Client: The site on YhbY, a bacterial RNA-binding protein involved in ribosome assembly, mixes acidic, basic and greasy side chains across helices and loops. How does an antibody cover the greasy ones without burying a charge unpaired?

Target: MITTKQRSQLKALANTLKPTVIIGKGDLTDNIINEIEVGLYNHEIVKVSALKSCESSARDMCDDVCRVLGCDPVIVVGNRFVVYKPTDKKDFEHLL

Starting antibody Fv: VH: QVQLQQSGPELVKPGASVKISCKASGYTFTDYAMSWVKQRPGEGPEWIGRIYPLIDLTSSTGKFKDKATLTADKSSNTAYIHLSSLTSEDSAVYFCAREGRSLFPDYWGQGTTLTVSS VL: DIQMTQSPASLSASVGEAVTITCRLSENVDDLFAWYQQKQGKSPQLLVYRADRLGEGVPSRFSGSGSGTQFSLKINSLQPEDFGTYYCQHYYNSILTFGGGTKLEIK

In silico complex, binder last:
Amino acid sequence: MITTKQRSQLKALANTLKPTVIIGKGDLTDNIINEIEVGLYNHEIVKVSALKSCESSARDMCDDVCRVLGCDPVIVVGNRFVVYKPTDKKDFEHLL
Amino acid sequence: QVQLQQSGPELVKPGASVKISCKASGYTFTDYAMSWVKQRPGEGPEWIGRIYPLIDLTSSTGKFKDKATLTADKSSNTAYIHLSSLTSEDSAVYFCAREGRSLFPDYWGQGTTLTVSS
Amino acid sequence: DIQMTQSPASLSASVGEAVTITCRLSENVDDLFAWYQQKQGKSPQLLVYRADRLGEGVPSRFSGSGSGTQFSLKINSLQPEDFGTYYCQHYYNSILTFGGGTKLEIK
């Protein structure tokens, strides 16, 4: 998986990201998993925000997403988490 | 080597239920979603739905919502589809297929033929 | 619902010829598109994923192209083992949808 140095690089980038995936009542759903996977394919990094209505914590959902999608956790802060996965999208300039 | 071994053919009467199994080997079962696909004779494949075994999360199309129930047993690396209230329209070959990391079924089971006949 | 039209429905060709099969969709699916080969009595086999990437072990005479709403599968120099049925498949909003198929027969 990513190294400590690589995670530090991604944390800096993550601070500038706006959440593109919002998790609400129902916690992780197939649609949410799909939104994150597509976001990882297109951008390699996705910031996710969990609304107050979630039963699971952002950390627990981040852990589940990483196991399901084979991605790496970058940071979990409050109700948000950021995940990373290198993309095989053509002509993509990789973040790492 | 990835393998998906399905249970044998089923001959059942209308109104009955059936459970088809798909045993996975050669990879970490909980790392991939498992799709189920129906194919009637002379027709193209029709996607039923998927299960994420790690978190026991399922989804299916509206057509199959009340017909099919998807489950998985992580201890035996086996996915299941339970089909209920069977009619002749349910006669088909049913496939399990692993969804690859690129979002596409990459490995398929051999298929299980279900015949619903009075 | 995304409408998908696979054409032709059937195709006759000789060994050594080239053929092209197409799928058109009513909605943009980017490159979330695949092609499968199915021989009678067997399960489908992945040929092309992400529109133009060959599956593992797939001969180079197969190629996929397209993006968005129109996709093609080309088979150069047909071999006897290439006869069978071909299906396109798209992924959209978590749903996998297969085309109606193209039966490729020996001429």
């Amino acid at each position: 998986m990513i190294t400590t140095k690589q995670r530090s690089q991604l944390k800096a980038l993550a601070n500038t990201l706006k959440p593109t995936v919002i998790i609400g009542k129902g916690d992780l759903t197939d649609n949410i998993i799909n939104e994150i996977e597509v976001g990882l394919y297109n951008h390699e990094i996705v910031k996710v925000s969990a609304l107050k209505s979630c039963e699971s914590s952002a950390r627990d959902m981040c852990d589940d997403v990483c196991r399901v999608l084979g991605c790496d956790p970058v940071i979990v802060v409050g109700n948000r988490f950021v995940v990373y996965k290198p993309t095989d999208k053509k002509d993509f300039e990789h973040l790492l | 080597q990835v393998q998906l071994q399905q249970s044998g053919p089923e001959l059942v009467k209308p109104g009955a239920s059936v459970k088809i199994s798909c045993k996975a080997s050669g990879y970490t079962f909980t790392d991939y979603a498992m799709s189920w696909v129906k194919q009637r004779p002379g027709e193209g494949p029709e996607w039923i739905g998927r299960i994420y075994p790690l978190i026991d999360l399922t989804s299916s199309t509206g057509k199959f919502k009340d017909k099919a129930t998807l489950t998985a047993d992580k201890s035996s690396n086996t996915a299941y589809i339970h089909l209920s209230s069977l009619t002749s329209e349910d006669s088909a070959v049913y496939f399990c297929a692993r969804e690859g990391r690129s979002l596409f079924p990459d490995y398929w089971g051999q298929g299980t033929t279900l015949t619903v006949s009075s | 619902d995304i409408q998908m039209t696979q054409s032709p429905a059937s195709l006759s060709a000789s060994v050594g010829e080239a053929v092209t099969i197409t799928c058109r969709l009513s909605e943009n699916v980017d490159d979330l598109f695949a092609w499968y080969q199915q021989k009678q009595g067997k399960s489908p086999q992945l040929l092309v994923y992400r529109a133009d990437r060959l599956g593992e072990g797939v001969p180079s005479r197969f190629s996929g192209s397209g993006s968005g709403t129109q996709f093609s599968l080309k088979i150069n120099s047909l071999q006897p083992e290439d006869f069978g049925t071909y299906y396109c498949q798209h992924y959209y909003n978590s749903i996998l949808t297969f085309g109606g198929g193209t039966k490729l027969e020996i001429k």

Consultant: Each substitution has to be judged against its neighbours. Every structure and binding outcome here is a computer prediction, not a measurement. Numbering runs sequentially along each chain. I call antibody residues heavy or light; all others are the target's.

Client: In the first trial, does light L32N weaken or strengthen the association?

Consultant: It is predicted to strengthen it greatly, and becomes the working design. Neither leucine nor asparagine holds a steady target contact, so the effect may be indirect. Light Arg50 gains a salt bridge to Glu37 and light Arg53 a hydrogen bond to Tyr41, though some packing on Val68 and Asn34 goes.

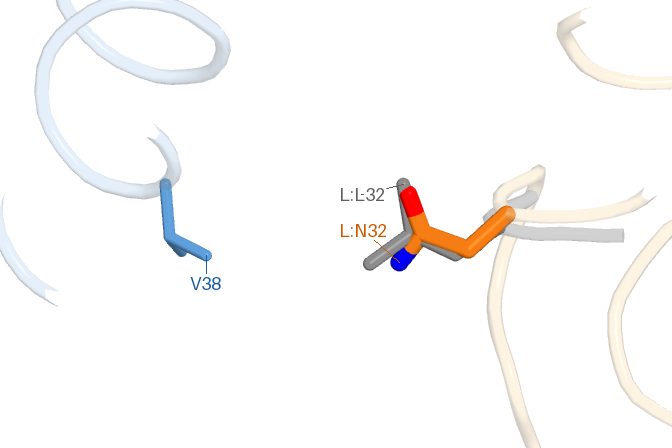
Light L32N near Val38, with the old side chain gray, the new one orange and target residues blue. The close-ups each come from a single predicted structure, whose polar contacts are dashed; a bond that most other predictions lack is treated as absent in the text.

Client: How does heavy R101W stack up against that?

Consultant: Far behind in predicted binding. In CDR-H3, the arginine hydrogen-bonds to the Val68 backbone and its own backbone bonds to Lys85. Tryptophan packs against Leu69 and Gly70 but makes neither bond, suggesting that bulk cannot replace polar anchoring at this helix end.

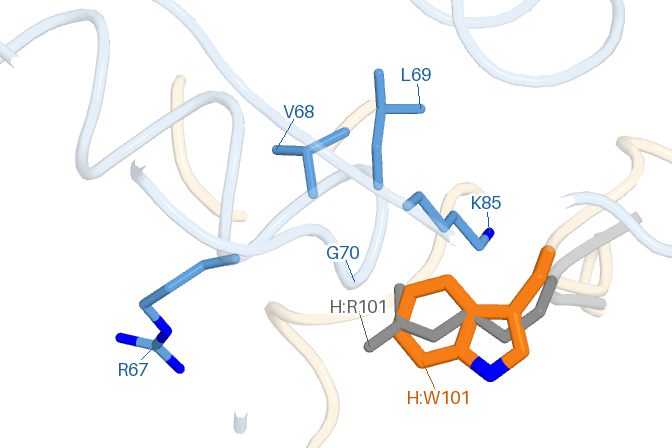
Heavy R101W beside Arg67, Val68, Leu69, Gly70 and Lys85.

Client: What's the effect of heavy L57R?

Consultant: Strongly negative, by prediction. This CDR-H2 leucine rests against Thr29; arginine trades that for hydrogen bonds to the backbone of Gly26 and Leu28. Those probably fail to repay the lost packing and the cost of pulling a charge out of water.

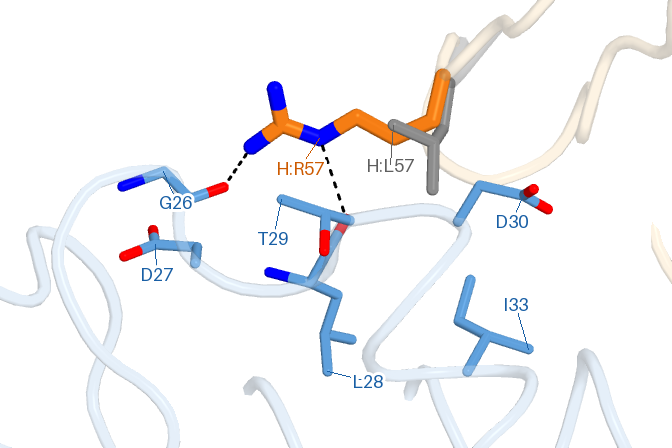
Heavy L57R with the Gly26 to Asp30 stretch and Ile33.

Client: Is heavy S102N worse at binding than the working design?

Consultant: No, it is predicted to be better, and it is kept. Neither residue steadily touches the target. Light Ser94 gains a hydrogen bond to Asp30 and stops packing on Asn34, but the contacts offer no clear explanation.

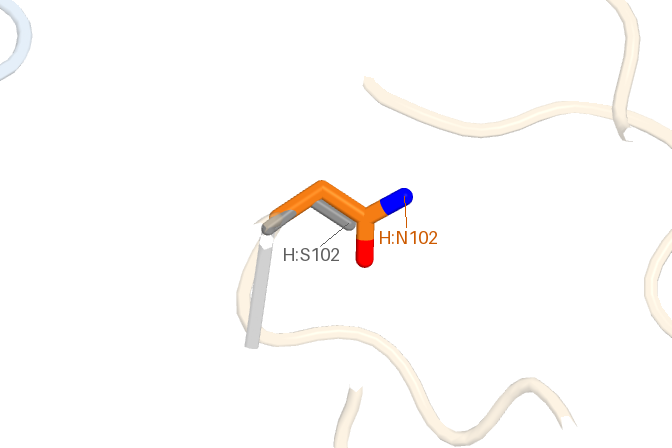
Heavy S102N, with no target residue close enough to draw.

Client: Is heavy Y52H an upgrade or a downgrade?

Consultant: A large predicted downgrade. Histidine keeps the tyrosine's hydrogen bond to Asp30 but loses its packing against Ile33 and Val68. Heavy Thr30 and heavy Asp31 also let go of Arg67. I infer that the larger, greasier ring helps seat this side of the antibody.

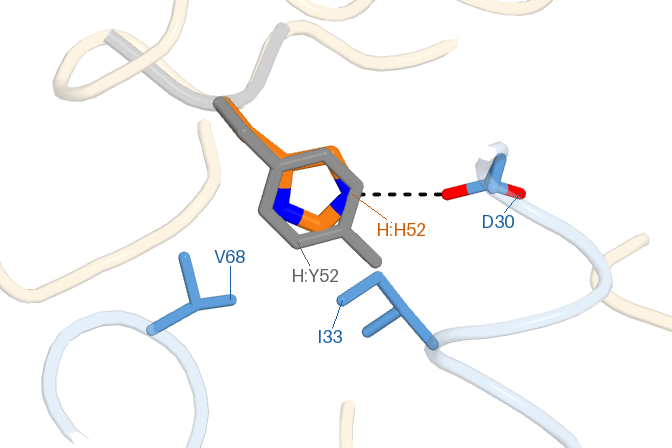
Heavy Y52H among Asp30, Ile33 and Val68.

Client: What happens to binding with heavy R101P?

Consultant: It likely goes down. Arginine here bonds to the backbone of Arg67 and Val68 and packs on Leu69, whereas proline only grazes Lys85. Heavy Thr30 and heavy Asp31 again lose Arg67. Proline has no hydrogen-bond donor, which this spot seems to need.

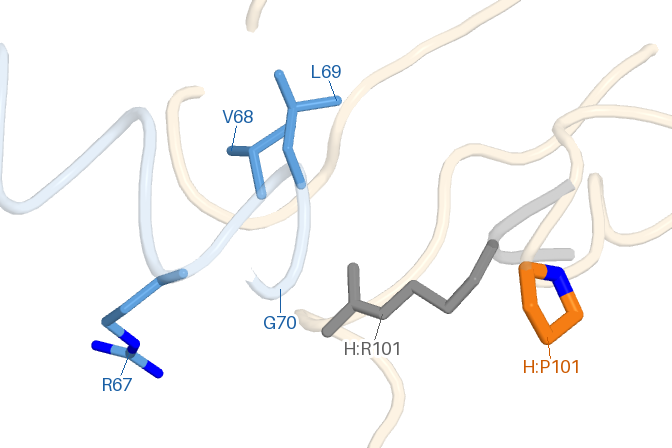
Heavy R101P beside Arg67, Val68, Leu69 and Gly70.

Client: Do heavy I55M and light R50L together weaken or strengthen the association?

Consultant: They are predicted to weaken it greatly. Heavy Ile55 packs against Leu28 and Asp64, while light Arg50 pairs with Glu37 and lies against Tyr41. The variant has no reliable pose, so its contacts are unknown. Leucine cannot form a salt bridge, but this trial cannot separate the two substitutions.

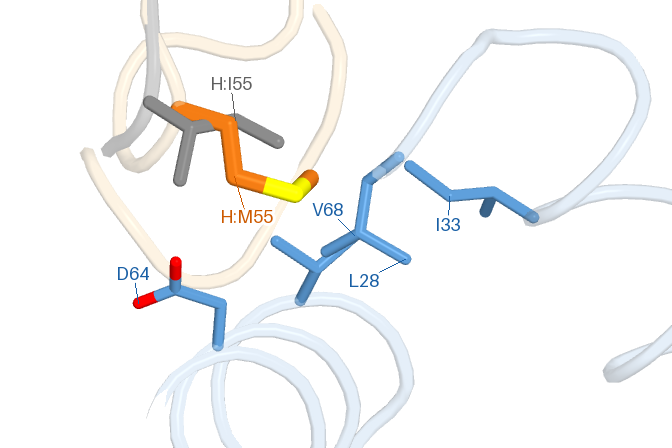
Heavy I55M, overlaid on the working design's pose, near Leu28, Ile33, Asp64 and Val68.

Client: How does light R53H compare?

Consultant: Roughly level in the prediction, so arginine stays. Histidine gives up the Asp88 salt bridge and the Tyr41 hydrogen bond, yet still packs on Asp88 and bonds to its backbone. A full positive charge appears dispensable at this CDR-L2 position.

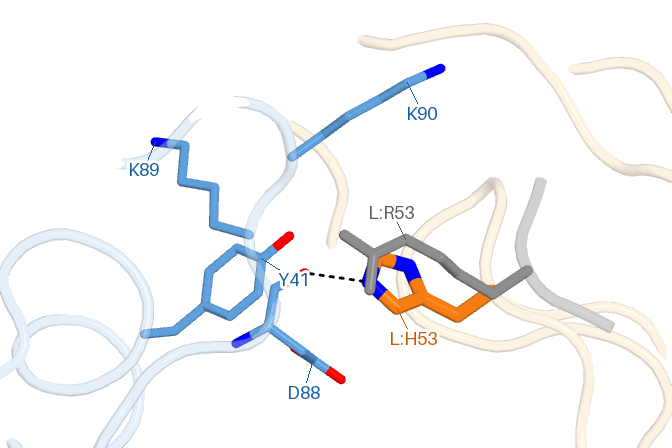
Light R53H with Tyr41, Asp88, Lys89 and Lys90.

Client: What's the effect of heavy I55M alone?

Consultant: Positive, as modelled, and it joins the working design. Methionine keeps Asp64 and swaps Leu28 for Val68, while heavy Leu54 gains packing on Asp64. A flexible, unbranched chain may fit this helix face better. Heavy Tyr52 loses its Asp30 hydrogen bond, which therefore looks expendable. The result also points to light R50L as the trouble in the earlier pair.

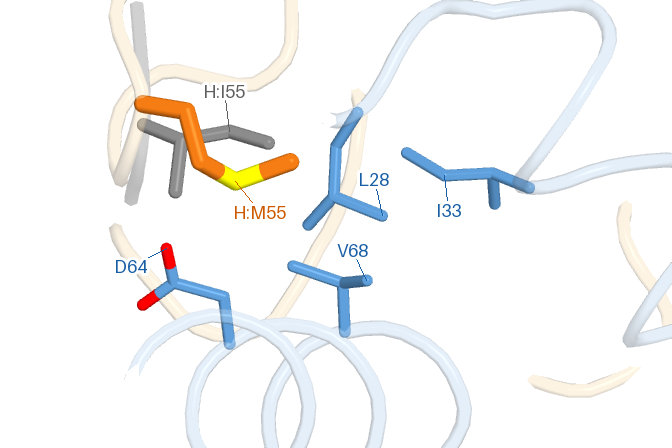
Heavy I55M near Leu28, Ile33, Asp64 and Val68.

Client: Is light R53N worse than the working design?

Consultant: Yes, predicted binding is far worse, and no dependable pose emerges. Arginine engages Tyr41 and both the side chain and backbone of Asp88. Since histidine is tolerated, lost charge alone is an unlikely cause; asparagine may be too small to lie against Asp88 and reach its backbone.

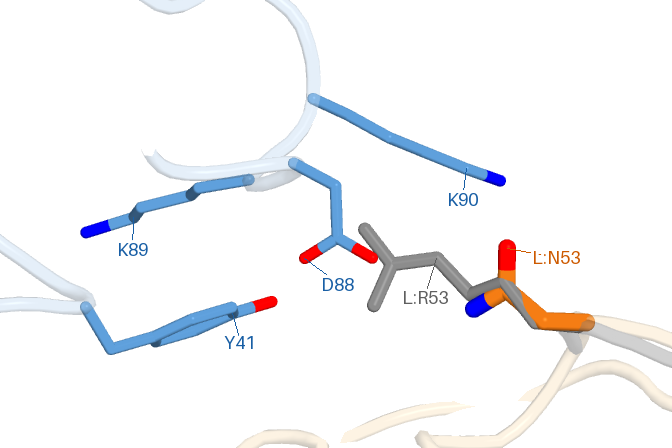
Light R53N, overlaid on the working design's pose, with Tyr41, Asp88, Lys89 and Lys90.

Client: Is heavy T30Y with heavy Y52M an upgrade or a downgrade?

Consultant: A steep predicted downgrade, with the pose left uncertain. It replaces both the threonine that bonds to Arg67 and the ring that covers Ile33 and Val68. The histidine result makes me suspect the loss of heavy Tyr52, but neither substitution is tested alone.

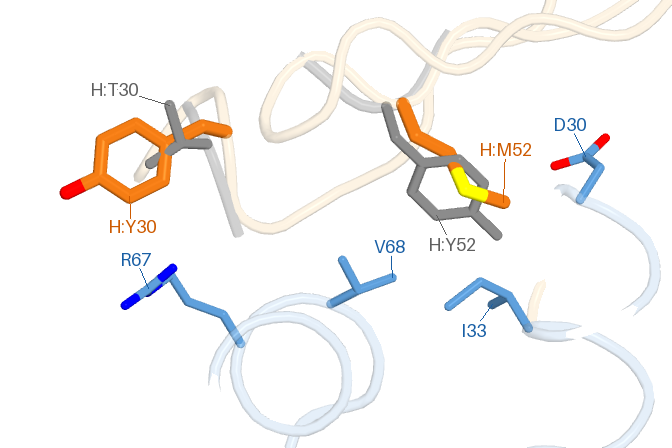
Heavy Y52M and T30Y with Asp30, Ile33, Arg67 and Val68.

Client: What happens with heavy R101H plus light Y91Q?

Consultant: Binding likely goes up, and both are carried forward. Histidine keeps the arginine's bond to the Arg67 backbone and its packing on Leu69 and Gly70, adding Val68 while dropping Lys85. Unlike tryptophan or proline, it seems to combine packing with a well-placed donor. Light Tyr91 only brushes Asn34, and glutamine makes no steady contact. Either substitution could be responsible.

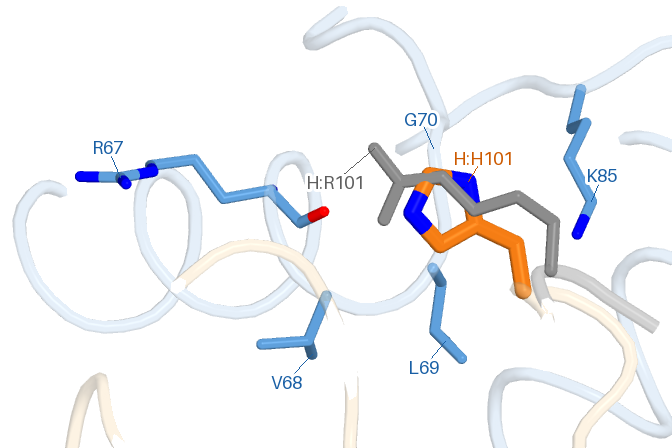
Heavy R101H beside Arg67, Val68, Leu69, Gly70 and Lys85.

Client: Does light R50E weaken or strengthen the association?

Consultant: It is expected to weaken it sharply, and no trustworthy pose results. The arginine pairs with Glu37 and packs on Tyr41. Glutamate would put a negative charge opposite another, presumably turning attraction into repulsion.

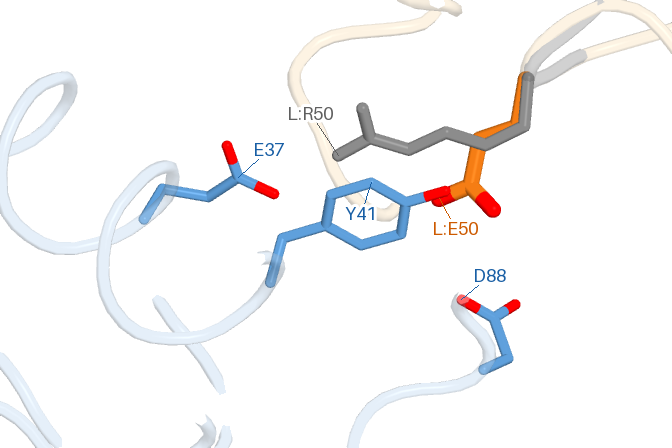
Light R50E, overlaid on the working design's pose, near Glu37, Tyr41 and Asp88.

Client: How does heavy T30F with heavy S59A stack up?

Consultant: About level in predicted binding, so neither is adopted. Phenylalanine loses the Arg67 hydrogen bond and only skims Arg67 and Val68. Alanine still packs on Asp30 but cannot bond to it as serine does. Heavy His101 gains a bond to the Val68 backbone and heavy Leu103 packs on Leu69, which may compensate.

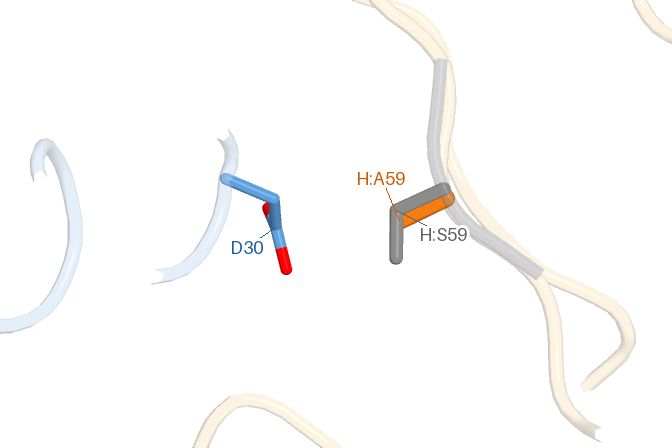
Heavy S59A beside Asp30.

Client: What's the effect of light R50M?

Consultant: Strongly negative in the prediction, again without a settled pose. Methionine is long and might still lie against Tyr41, but it cannot pair with Glu37. Taken with leucine and glutamate, this suggests the position needs arginine's charged tip.

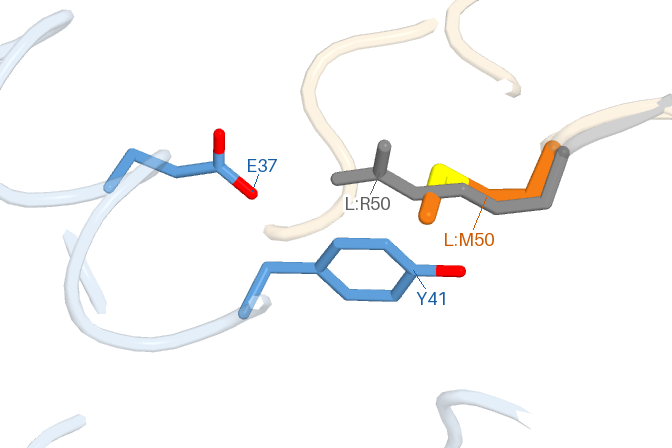
Light R50M, overlaid on the working design's pose, near Glu37 and Tyr41.

Client: Is heavy T30I worse than the working design?

Consultant: No, it is predicted to be about equivalent, and threonine stays. Isoleucine packs against Arg67 instead of hydrogen-bonding to it, while heavy His101 and heavy Leu103 make the same gains as in the phenylalanine variant. This CDR-H1 position seems to accept either kind of contact.

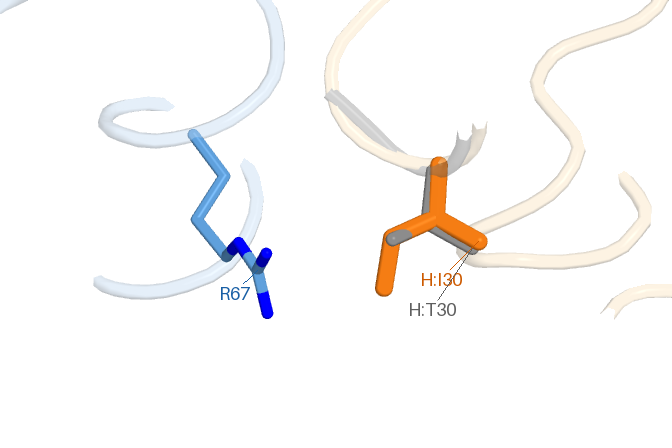
Heavy T30I beside Arg67.

Client: Which design comes out best overall?

Consultant: The one carrying light L32N and Y91Q with heavy I55M, R101H and S102N. Its predicted binding is far better than the start's, and its interface is modelled with confidence.

Final design: VH: QVQLQQSGPELVKPGASVKISCKASGYTFTDYAMSWVKQRPGEGPEWIGRIYPLMDLTSSTGKFKDKATLTADKSSNTAYIHLSSLTSEDSAVYFCAREGHNLFPDYWGQGTTLTVSS VL: DIQMTQSPASLSASVGEAVTITCRLSENVDDNFAWYQQKQGKSPQLLVYRADRLGEGVPSRFSGSGSGTQFSLKINSLQPEDFGTYYCQHQYNSILTFGGGTKLEIK

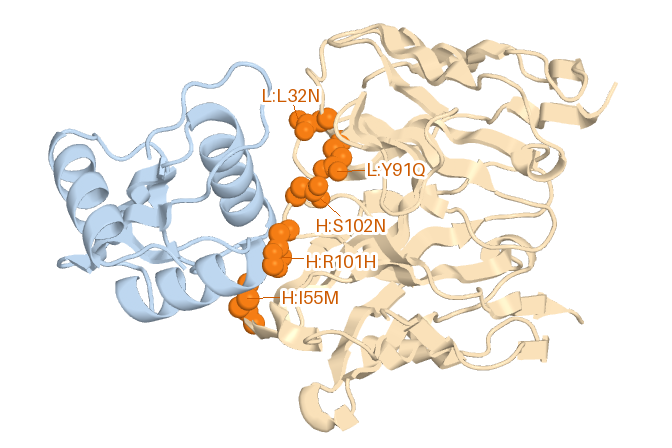
The final complex, with the target pale blue, the binder pale orange and side chains that differ from the start as orange spheres.

Client: So what does this target want from a binder?

Consultant: The predictions favor a greasy centre with polar anchors around it. Heavy Tyr52 covers Ile33 and Val68, heavy Leu54 and Met55 lie along Asp64 and Val68, and heavy Leu57 rests on Thr29. Heavy position 101 needs a donor that reaches the backbone around Arg67, as histidine or arginine does. Light Arg50 should face Glu37, and light position 53 suits arginine or histidine against Asp88. Salt bridges from heavy Arg50 to Asp30, heavy Asp31 to Arg67 and light Asp52 to Lys90 complete the rim, though no trial substitutes them.

Asparagine is favored at light 32 and heavy 102 despite making no steady contact, and heavy 30 looks tolerant. The predictions argue against neutralizing or reversing light Arg50, shrinking light 53 to asparagine, giving up the heavy Tyr52 ring, putting arginine at heavy 57, or placing tryptophan or proline at heavy 101.